# An antibody Fv against a lactose/cellobiose-specific IIA subunit

The binder covered a largely helical surface on the lactose/cellobiose-specific IIA subunit of a phosphotransferase system (PTS). The site ran along one helix, where charged and aliphatic side chains intermingled, and spread to a neighboring helix and the N-terminal segment. All structures and binding effects here were computed rather than measured, and may be mistaken.

Target sequence: MIKLKNNYLGGFTMAEEILDIEMIAMTLIGQAGETKSLAYQAMNAAKAGKFDEAEEFMKQSTEEMLKAHELQTDLIVREAGGEKIDVGLIMVHSQDHLMTAILFKELAKEFIEVYKRLEQK

Starting Fv: VH: EVQLVESGGGLVKPGGSLRLSCAASGFTFSSYWMHWVRQAPGKGLEWVSSIGGNPDYTYYADSVKGRFTISRDNSGNSLFLQMNSLRVEDTAVYYCARLVRRFTDGWISFLIYNWGQGTLVTVSS VL: QSVLTQTPSASGTPGQRVTISCSGSRSNIGYSPVYWFQQFPGAAPQLLIYRNDERPSGVPARFSGSKSDTSASLAISGLRSEDEAHYYCAARYPGTLIYVFGGGTKVTVL

Co-folded model of the target and the binder:
Amino acid sequence: MIKLKNNYLGGFTMAEEILDIEMIAMTLIGQAGETKSLAYQAMNAAKAGKFDEAEEFMKQSTEEMLKAHELQTDLIVREAGGEKIDVGLIMVHSQDHLMTAILFKELAKEFIEVYKRLEQK
Amino acid sequence: EVQLVESGGGLVKPGGSLRLSCAASGFTFSSYWMHWVRQAPGKGLEWVSSIGGNPDYTYYADSVKGRFTISRDNSGNSLFLQMNSLRVEDTAVYYCARLVRRFTDGWISFLIYNWGQGTLVTVSS
Amino acid sequence: QSVLTQTPSASGTPGQRVTISCSGSRSNIGYSPVYWFQQFPGAAPQLLIYRNDERPSGVPARFSGSKSDTSASLAISGLRSEDEAHYYCAARYPGTLIYVFGGGTKVTVL
């Protein structure tokens, strides 16, 4: 008990994390784009037989996707915390980018496996 | 100073009911997503239920769906768990916990950070 | 339901390195940050690691986390007697605040 109180000395401030909805939407679009770009580079590396490079690109793609997921989750937390979230067309567009990025990344994983099997023949 | 104090635990027979409470202080209660997490004696942690600052946002583990109801009174700074149709496997210490948002290094993180000390529920014939 | 699988126990002598594993799936660890909690006897859990490998202020650097695909690890280097506790991993369903926990690992200092 005493250790728990003393070990919690970090600064947490909700006010420093406030982003307007339009900036969040634009950030999500960028993160989704980077996720797809890295996954595409992973597939191209695998197509060229460079499977270690493909793995590294996929790790970077996964990290960018995770960052986007957490930002999207923040919208849910803010709304569930009583904040009114105005959803405009740019926010709707950002969701399309996220959904396609997730799907593309998963398909890229499958294509890399196919290229691995082709290399074995 | 954030404080969470659970109460309402006790001994109950299978099929019975209990209502747990969690008194919150030291923060703006209505702005925070809250959790119930339980721990059977000698066992691990199990998430039970969650509720947003807006009480319409409720979520339940499959093991308690239809039997437990989470609620909150934002004006009274209180979180509740109504437990009906109790079973022996519901025996546990029940913790009230607060979710905290943190922004660092360009990330937003969600932390189960503040915990009460728990209240024991024993379901025994 | 999916639960995270942890090694049930680990032990070491003071100064040794102890590693705890946590295994899940794509629906949790794969697309979710990993959390670790420390729990001393008779006390509530305390957050030890978040976002796979980040330490809250006040958590010693000898605690480190890592994640690979659907698995995660917690390492305690320079083991001390005060590290004797239960350690739990956790993750979320992506895009939600619904948490899933591991069964816990008891760390014993010999």
């Amino acid at each position: 008990m005493i250790k728990l109180k003393n070990n919690y000395l970090g600064g947490f401030t909700m006010a420093e994390e406030i982003l307007d909805i339009e900036m969040i939407a634009m950030t999500l679009i960028g993160q989704a784009g980077e996720t797809k770009s890295l996954a595409y580079q992973a597939m191209n590396a695998a197509k060229a037989g460079k499977f270690d490079e493909a793995e590294e690109f996929m790790k970077q793609s996964t990290e960018e996707m995770l960052k986007a997921h957490e930002l999207q989750t923040d919208l849910i937390v803010r709304e569930a915390g009583g904040e009114k979230i105005d959803v405009g067309l740019i926010m709707v567009h950002s969701q399309d980018h996220l959904m396609t990025a997730i799907l593309f990344k998963e398909l890229a994983k499958e294509f890399i496996e196919v290229y691995k099997r082709l290399e074995q023949k | 100073e954030v404080q969470l104090v659970e109460s309402g635990g006790g001994l109950v027979k299978p099929g019975g009911s209990l209502r747990l409470s969690c008194a919150a202080s030291g923060f703006t209660f209505s702005s925070y997503w809250m959790h119930w997490v339980r721990q059977a004696p000698g066992k691990g942690l199990e998430w039970v239920s969650s509720i947003g600052g807006n009480p319409d946002y409720t979520y339940y583990a499959d093991s308690v769906k239809g039997r437990f109801t989470i609620s909150r009174d934002n004006s009274g700074n209180s979180l509740f768990l109504q437990m009906n149709s109790l079973r022996v496997e519901d025996t546990a210490v029940y913790y009230c916990a607060r979710l905290v948002r943190r922004f660092t290094d360009g990330w937003i993180s969600f932390l189960i950070y503040n915990w009460g000390q728990g209240t024991l529920v024993t379901v025994s014939s | 339901q999916s639960v995270l699988t942890q090694t049930p126990s680990a032990s070491g002598t003071p100064g040794q390195r102890v590693t705890i594993s946590c295994s899940g799936s794509r629906s949790n660890i794969g697309y979710s940050p990993v959390y670790w909690f420390q729990q001393f006897p008779g006390a509530a859990p305390q957050l030890l690691i978040y976002r796979n490998d980040e330490r809250p202020s006040g958590v010693p650097a000898r605690f480190s986390g890592s994640k690979s695909d659907t698995s995660a690890s917690l390492a305690i280097s320079g083991l001390r007697s005060e590290d004797e506790a239960h350690y739990y991993c956790a993750a979320r369903y992506p895009g939600t605040l619904i948490y899933v926990f591991g069964g816990g690992t008891k760390v014993t200092v010999l």

Binder residues are marked HC (heavy chain) or LC (light chain), and unmarked residues belong to the target. Numbering is sequential along each chain. Each mutant was made from, and compared with, the baseline, the best design up to that point.

## CDR-H3 along the central helix

The first substitution was HC R101H, at an arginine that formed a salt bridge with Asp74 and leaned on Val77. In silico, affinity declined relative to the baseline. The complex could not be modelled with confidence. Histidine is shorter and mostly neutral, so it probably could not sustain the ion pair.

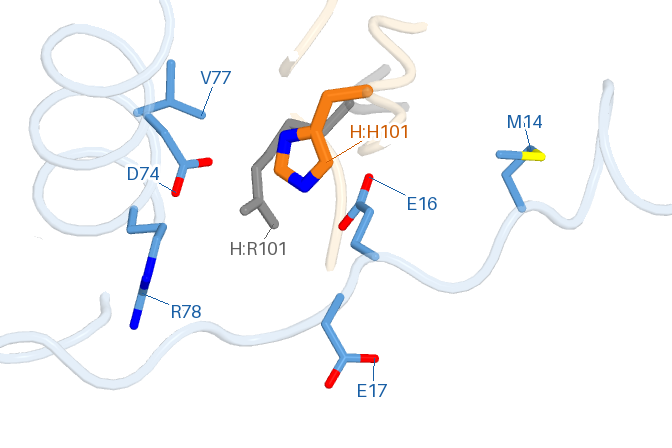
HC R101H near Asp74, Val77 and Arg78, with the old side chain gray, the new one orange and target residues blue. These views use one predicted model apiece and draw its polar contacts as dashes; a bond that most other predictions lack is treated as absent in the text.

HC R101G removed the same side chain from Asp74 and Val77 altogether. With it applied, predicted binding was sharply reduced. Again no reliable pose emerged. Glycine offers neither charge nor packing and may also have loosened the loop, which would explain the steeper fall.

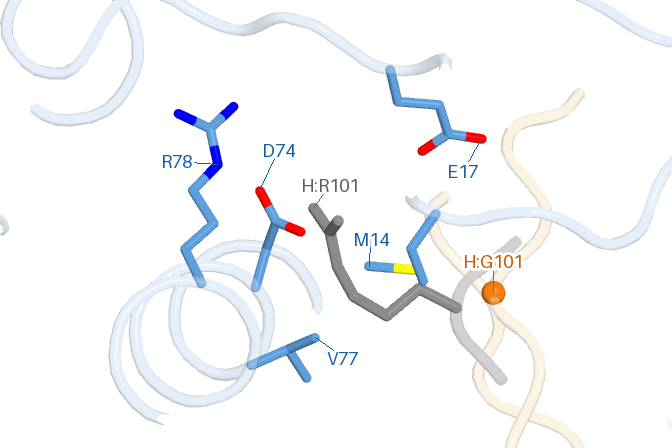
HC R101G, shown with Asp74, Val77 and Arg78.

HC W107R replaced a tryptophan that lay across Glu63, Leu66, Lys67 and Glu70. Against the target, this mutant was predicted to perform about on par with the baseline. The arginine rested only against Lys67, the binder shifted, and HC Phe110 came off Glu70. A positive charge near the glutamates may have offset the lost packing, although no salt bridge appeared.

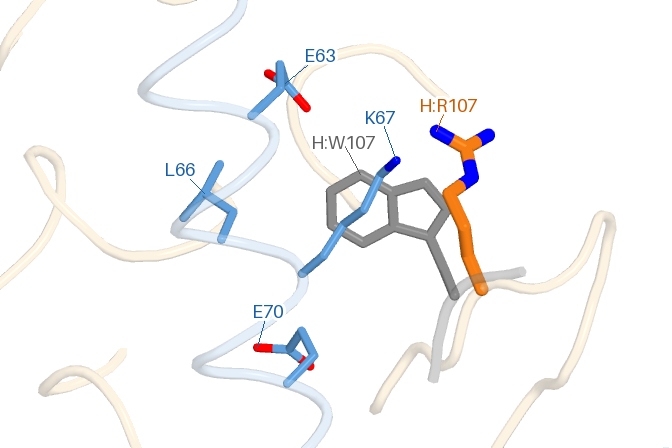
HC W107R beside Glu63, Leu66, Lys67 and Glu70.

HC W107Y changed that tryptophan together with LC L97W, at a leucine seated on Thr73 and Val77. Per the model, the pair probably impaired recognition severely. There was no trustworthy complex to inspect. Tyrosine may have covered the helix poorly, or the new tryptophan may have crowded it, but the effects could not be separated.

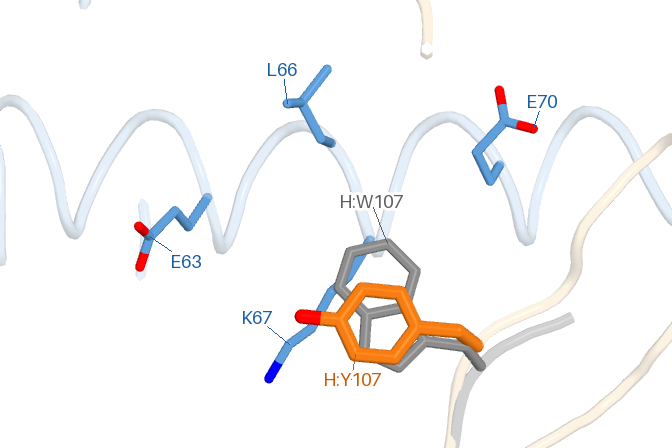
HC W107Y with Glu63, Leu66, Lys67 and Glu70.

HC G106I added a side chain where glycine had only grazed Lys67. Benchmarked against the baseline, it ranked about equally for predicted binding. The isoleucine packed on Lys67, but HC Trp107 lost Glu63 and Glu70, and HC Leu111 lost Phe12. Gain and loss seemingly cancelled.

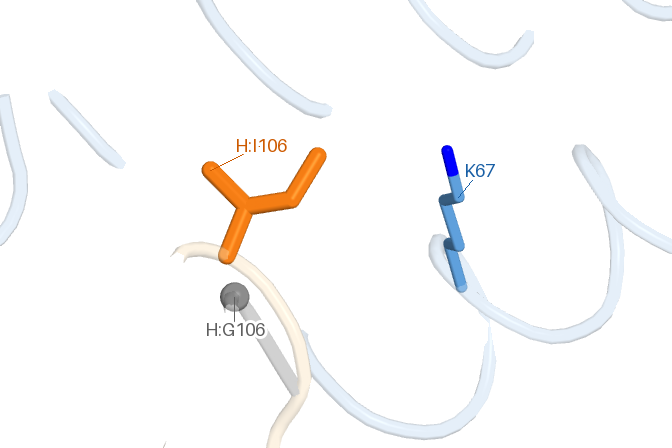
HC G106I next to Lys67.

## CDR-H2 at the end of the helix

HC Y57I exchanged a tyrosine that rested on Glu79 and Ala80. Judged against the baseline, it conferred no real change in computed binding. Isoleucine covered the same residues, suggesting that this contact needed some nonpolar surface but not the ring or hydroxyl.

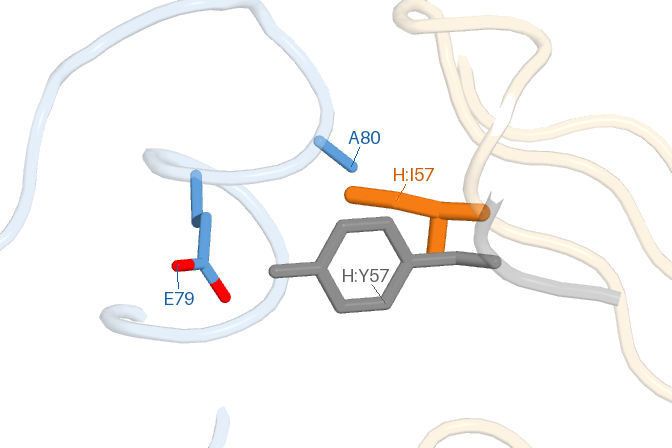
HC Y57I against Glu79 and Ala80.

The next mutant combined HC N54W, where the asparagine's backbone hydrogen-bonded to that of Ala80, with HC W107Y on the Glu63 to Glu70 patch. In silico, affinity fell far below the baseline. The binder could not be placed reliably. Both mutants containing HC Tyr107 had now fared badly, which cast suspicion on it, but each also introduced a bulky tryptophan elsewhere. The baseline remained the starting design.

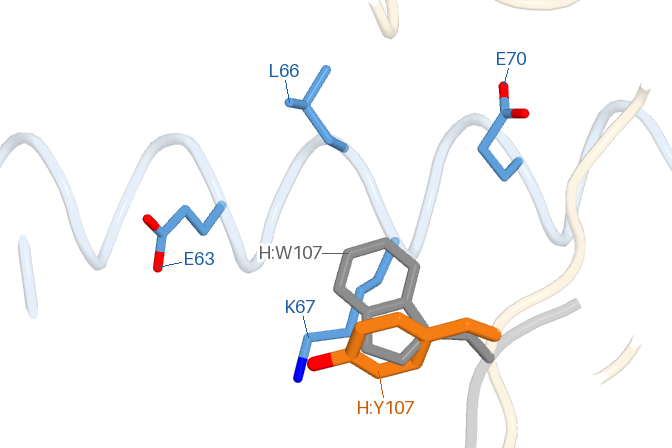
HC W107Y and the target residues Glu63, Leu66, Lys67 and Glu70.

## The N-terminal segment and the light-chain side

HC F103Y added a hydroxyl to a ring that packed on Glu17. With this substitution, binding was presumably enhanced, and the mutant became the baseline. The tyrosine still lay on Glu17, in a shifted pose. A polar ring tip may suit these acidic surroundings, but no new hydrogen bond from it accounted for the gain.

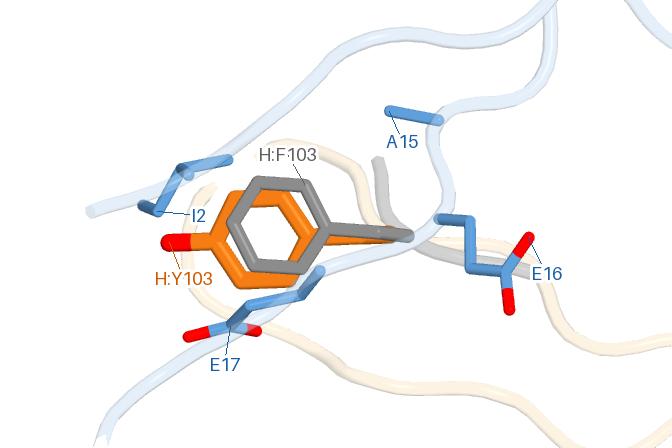
HC F103Y near Ile2, Ala15, Glu16 and Glu17.

HC Y113G was paired with LC G95S. In the new baseline, the tyrosine hydrogen-bonded to the backbone of Gly10, while the glycine only skimmed His69, Thr73 and Ile76. This mutant was predicted to perform worse than the baseline. LC Ser95 hydrogen-bonded to His69, but HC Gly113 held no stable contact and HC Trp107 slipped off Glu70. Losing the tyrosine plausibly outweighed the new bond, though neither substitution was tested alone.

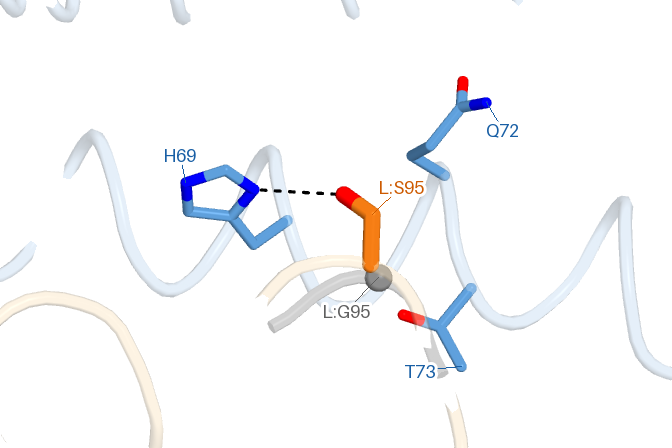
LC G95S with His69, Gln72 and Thr73.

HC Y103R and HC I108V altered the ring on Glu17 and an isoleucine lying against Asp74. Per the model, they probably left recognition intact. HC Arg103 formed a salt bridge with Asp74, and the valine kept its packing there. The pose moved, however, and HC Arg101 left Val77. An extra arginine may have added little at a carboxylate that already had a partner.

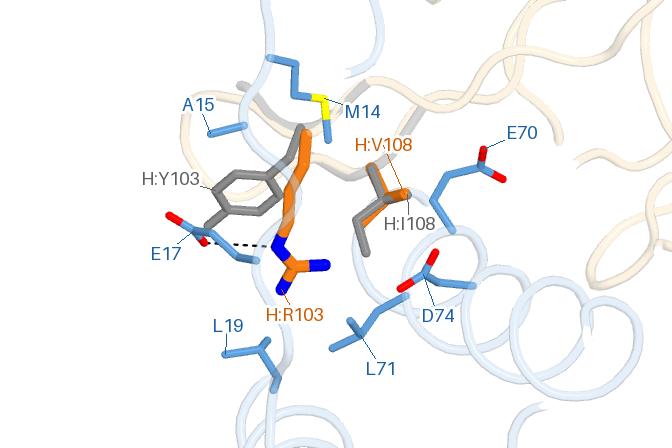
HC Y103R and I108V among target residues including Glu17, Leu71 and Asp74.

LC R26P came with the framework substitution LC Y50W. The arginine paired with Glu106 but sat close to the like-charged Lys109, and the tyrosine touched Phe12. The mutant ranked about level with the baseline for predicted binding. The proline made no lasting contact, and the tryptophan lay on Met14. As the binder shifted, CDR-H2 lost its backbone bonds to Ala80 and LC Tyr31 its packing on Glu106, while HC Tyr32 reached Glu16 and HC Trp33 engaged Val77. These exchanges, perhaps with relief of the Lys109 repulsion, apparently balanced out.

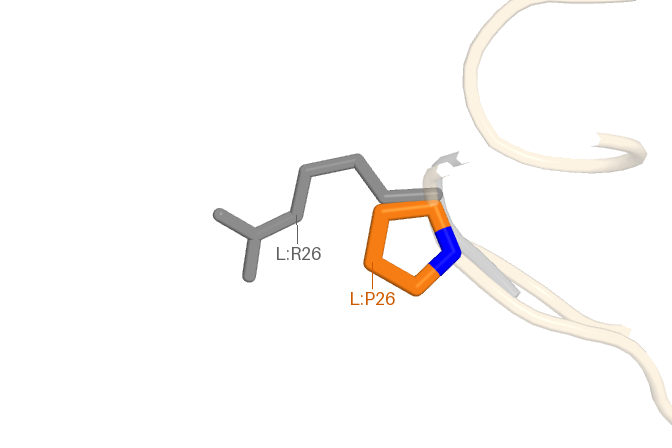
LC R26P, with the old binder laid onto the new pose and no target residue near enough to draw.

HC I108V, at the Asp74 contact, was then combined with LC G95D, at the glycine bordering His69, Thr73 and Ile76. Judged against the baseline, the pair conferred improved predicted binding, and both substitutions were kept. The aspartate hydrogen-bonded to His69 and packed on Gln72. The valine stayed on Asp74, while HC Tyr103 left Glu17 as the pose adjusted. A carboxylate is a natural partner for histidine, but the valine may have contributed too. The hydrogen bond was no guarantee, since the LC Ser95 mutant had also made one.

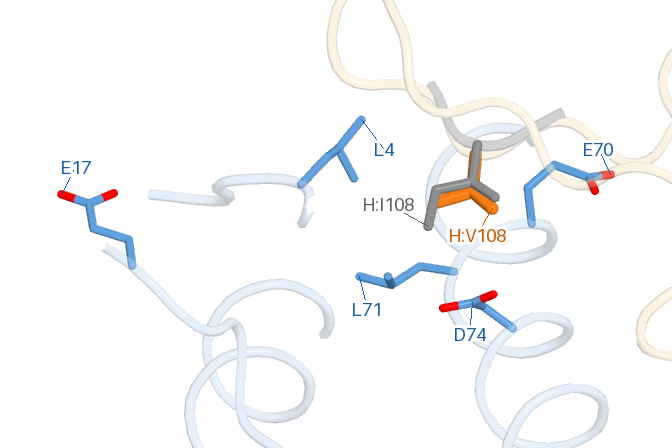
HC I108V with Glu70, Leu71 and Asp74.

LC S32N enlarged a serine that only brushed Leu66. In silico, affinity dropped far below the baseline. The asparagine made glancing contact with Leu66 and Glu70, and the binder shifted. These contacts did not explain so large a loss, though the amide may have been too big for this spot in CDR-L1.

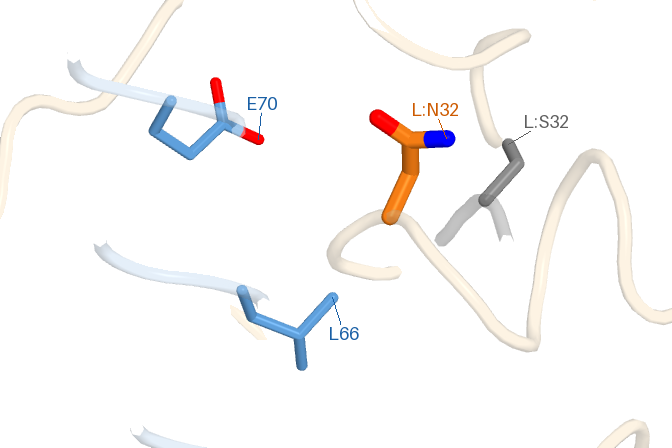
LC S32N beside Leu66 and Glu70.

## CDR-H2 around Ala80

HC G52F and HC G53K replaced adjacent glycines, the first scarcely reaching Ala80 and the second bonded to it backbone to backbone. With both applied, binding was presumably enhanced, and this became the baseline. The phenylalanine packed on Val77 and Gly81, whereas the lysine only grazed Glu83. The binder repositioned, with HC Trp33 and HC Asn54 leaving Ala80, HC Tyr57 settling on Gly81 and Gly82, and the HC Gly106 backbone bonding to Gln31. Glycines leave the target's backbone open to a flat ring, so aromatic packing was a plausible cause, though the lysine's share was unknown.

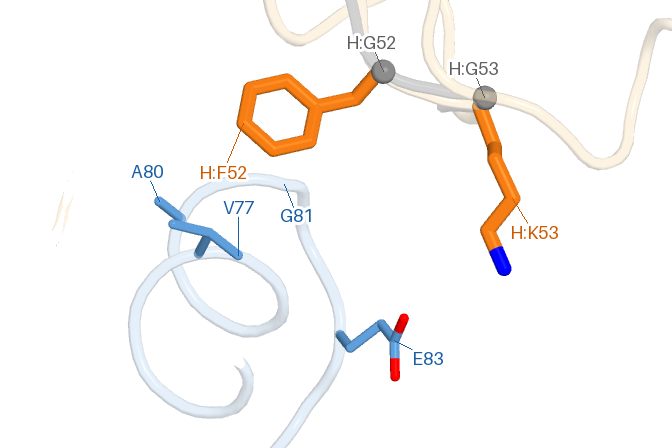
HC G52F and G53K with Val77, Ala80, Gly81 and Glu83, the old binder laid onto the new pose.

## The assembled interface

The best design overall carried HC G52F, G53K, F103Y and I108V with LC G95D. Its predicted binding was far better than that of the start, and its interface was modelled with moderate confidence. In this pose HC Tyr103 was back on Glu17, and LC Asp95 lay against Ile76 without the His69 bond.

Final Fv: VH: EVQLVESGGGLVKPGGSLRLSCAASGFTFSSYWMHWVRQAPGKGLEWVSSIFKNPDYTYYADSVKGRFTISRDNSGNSLFLQMNSLRVEDTAVYYCARLVRRYTDGWVSFLIYNWGQGTLVTVSS VL: QSVLTQTPSASGTPGQRVTISCSGSRSNIGYSPVYWFQQFPGAAPQLLIYRNDERPSGVPARFSGSKSDTSASLAISGLRSEDEAHYYCAARYPDTLIYVFGGGTKVTVL

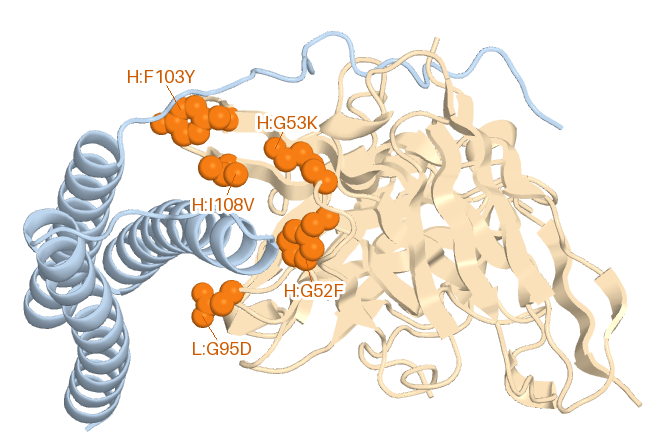
The whole final complex, with the target pale blue, the binder pale orange and side chains that differ from the start as orange spheres.

## What the target wants

The predictions favored a binder anchored on the helix from Glu63 to Arg78. The clearest requirement was arginine at HC 101, opposite Asp74. Around it, HC Trp107, Val108 and Phe110 supplied nonpolar cover, and LC Arg92 paired with Glu70, although the last two were never varied. HC 107 also tolerated arginine, and HC 57 accepted isoleucine in the starting pose.

At the margins, the models preferred tyrosine over phenylalanine at HC 103, and supported keeping HC Tyr113 against the N-terminal backbone. They also favored an aromatic HC 52 over Val77 and Gly81, and an acidic LC 95, each on the evidence of a paired substitution.

The predictions argued against histidine or glycine at HC 101, asparagine in place of the small LC Ser32, and HC Tyr107 combined with tryptophan at HC 54 or LC 97. Added contacts brought little predicted benefit when existing ones were lost in exchange.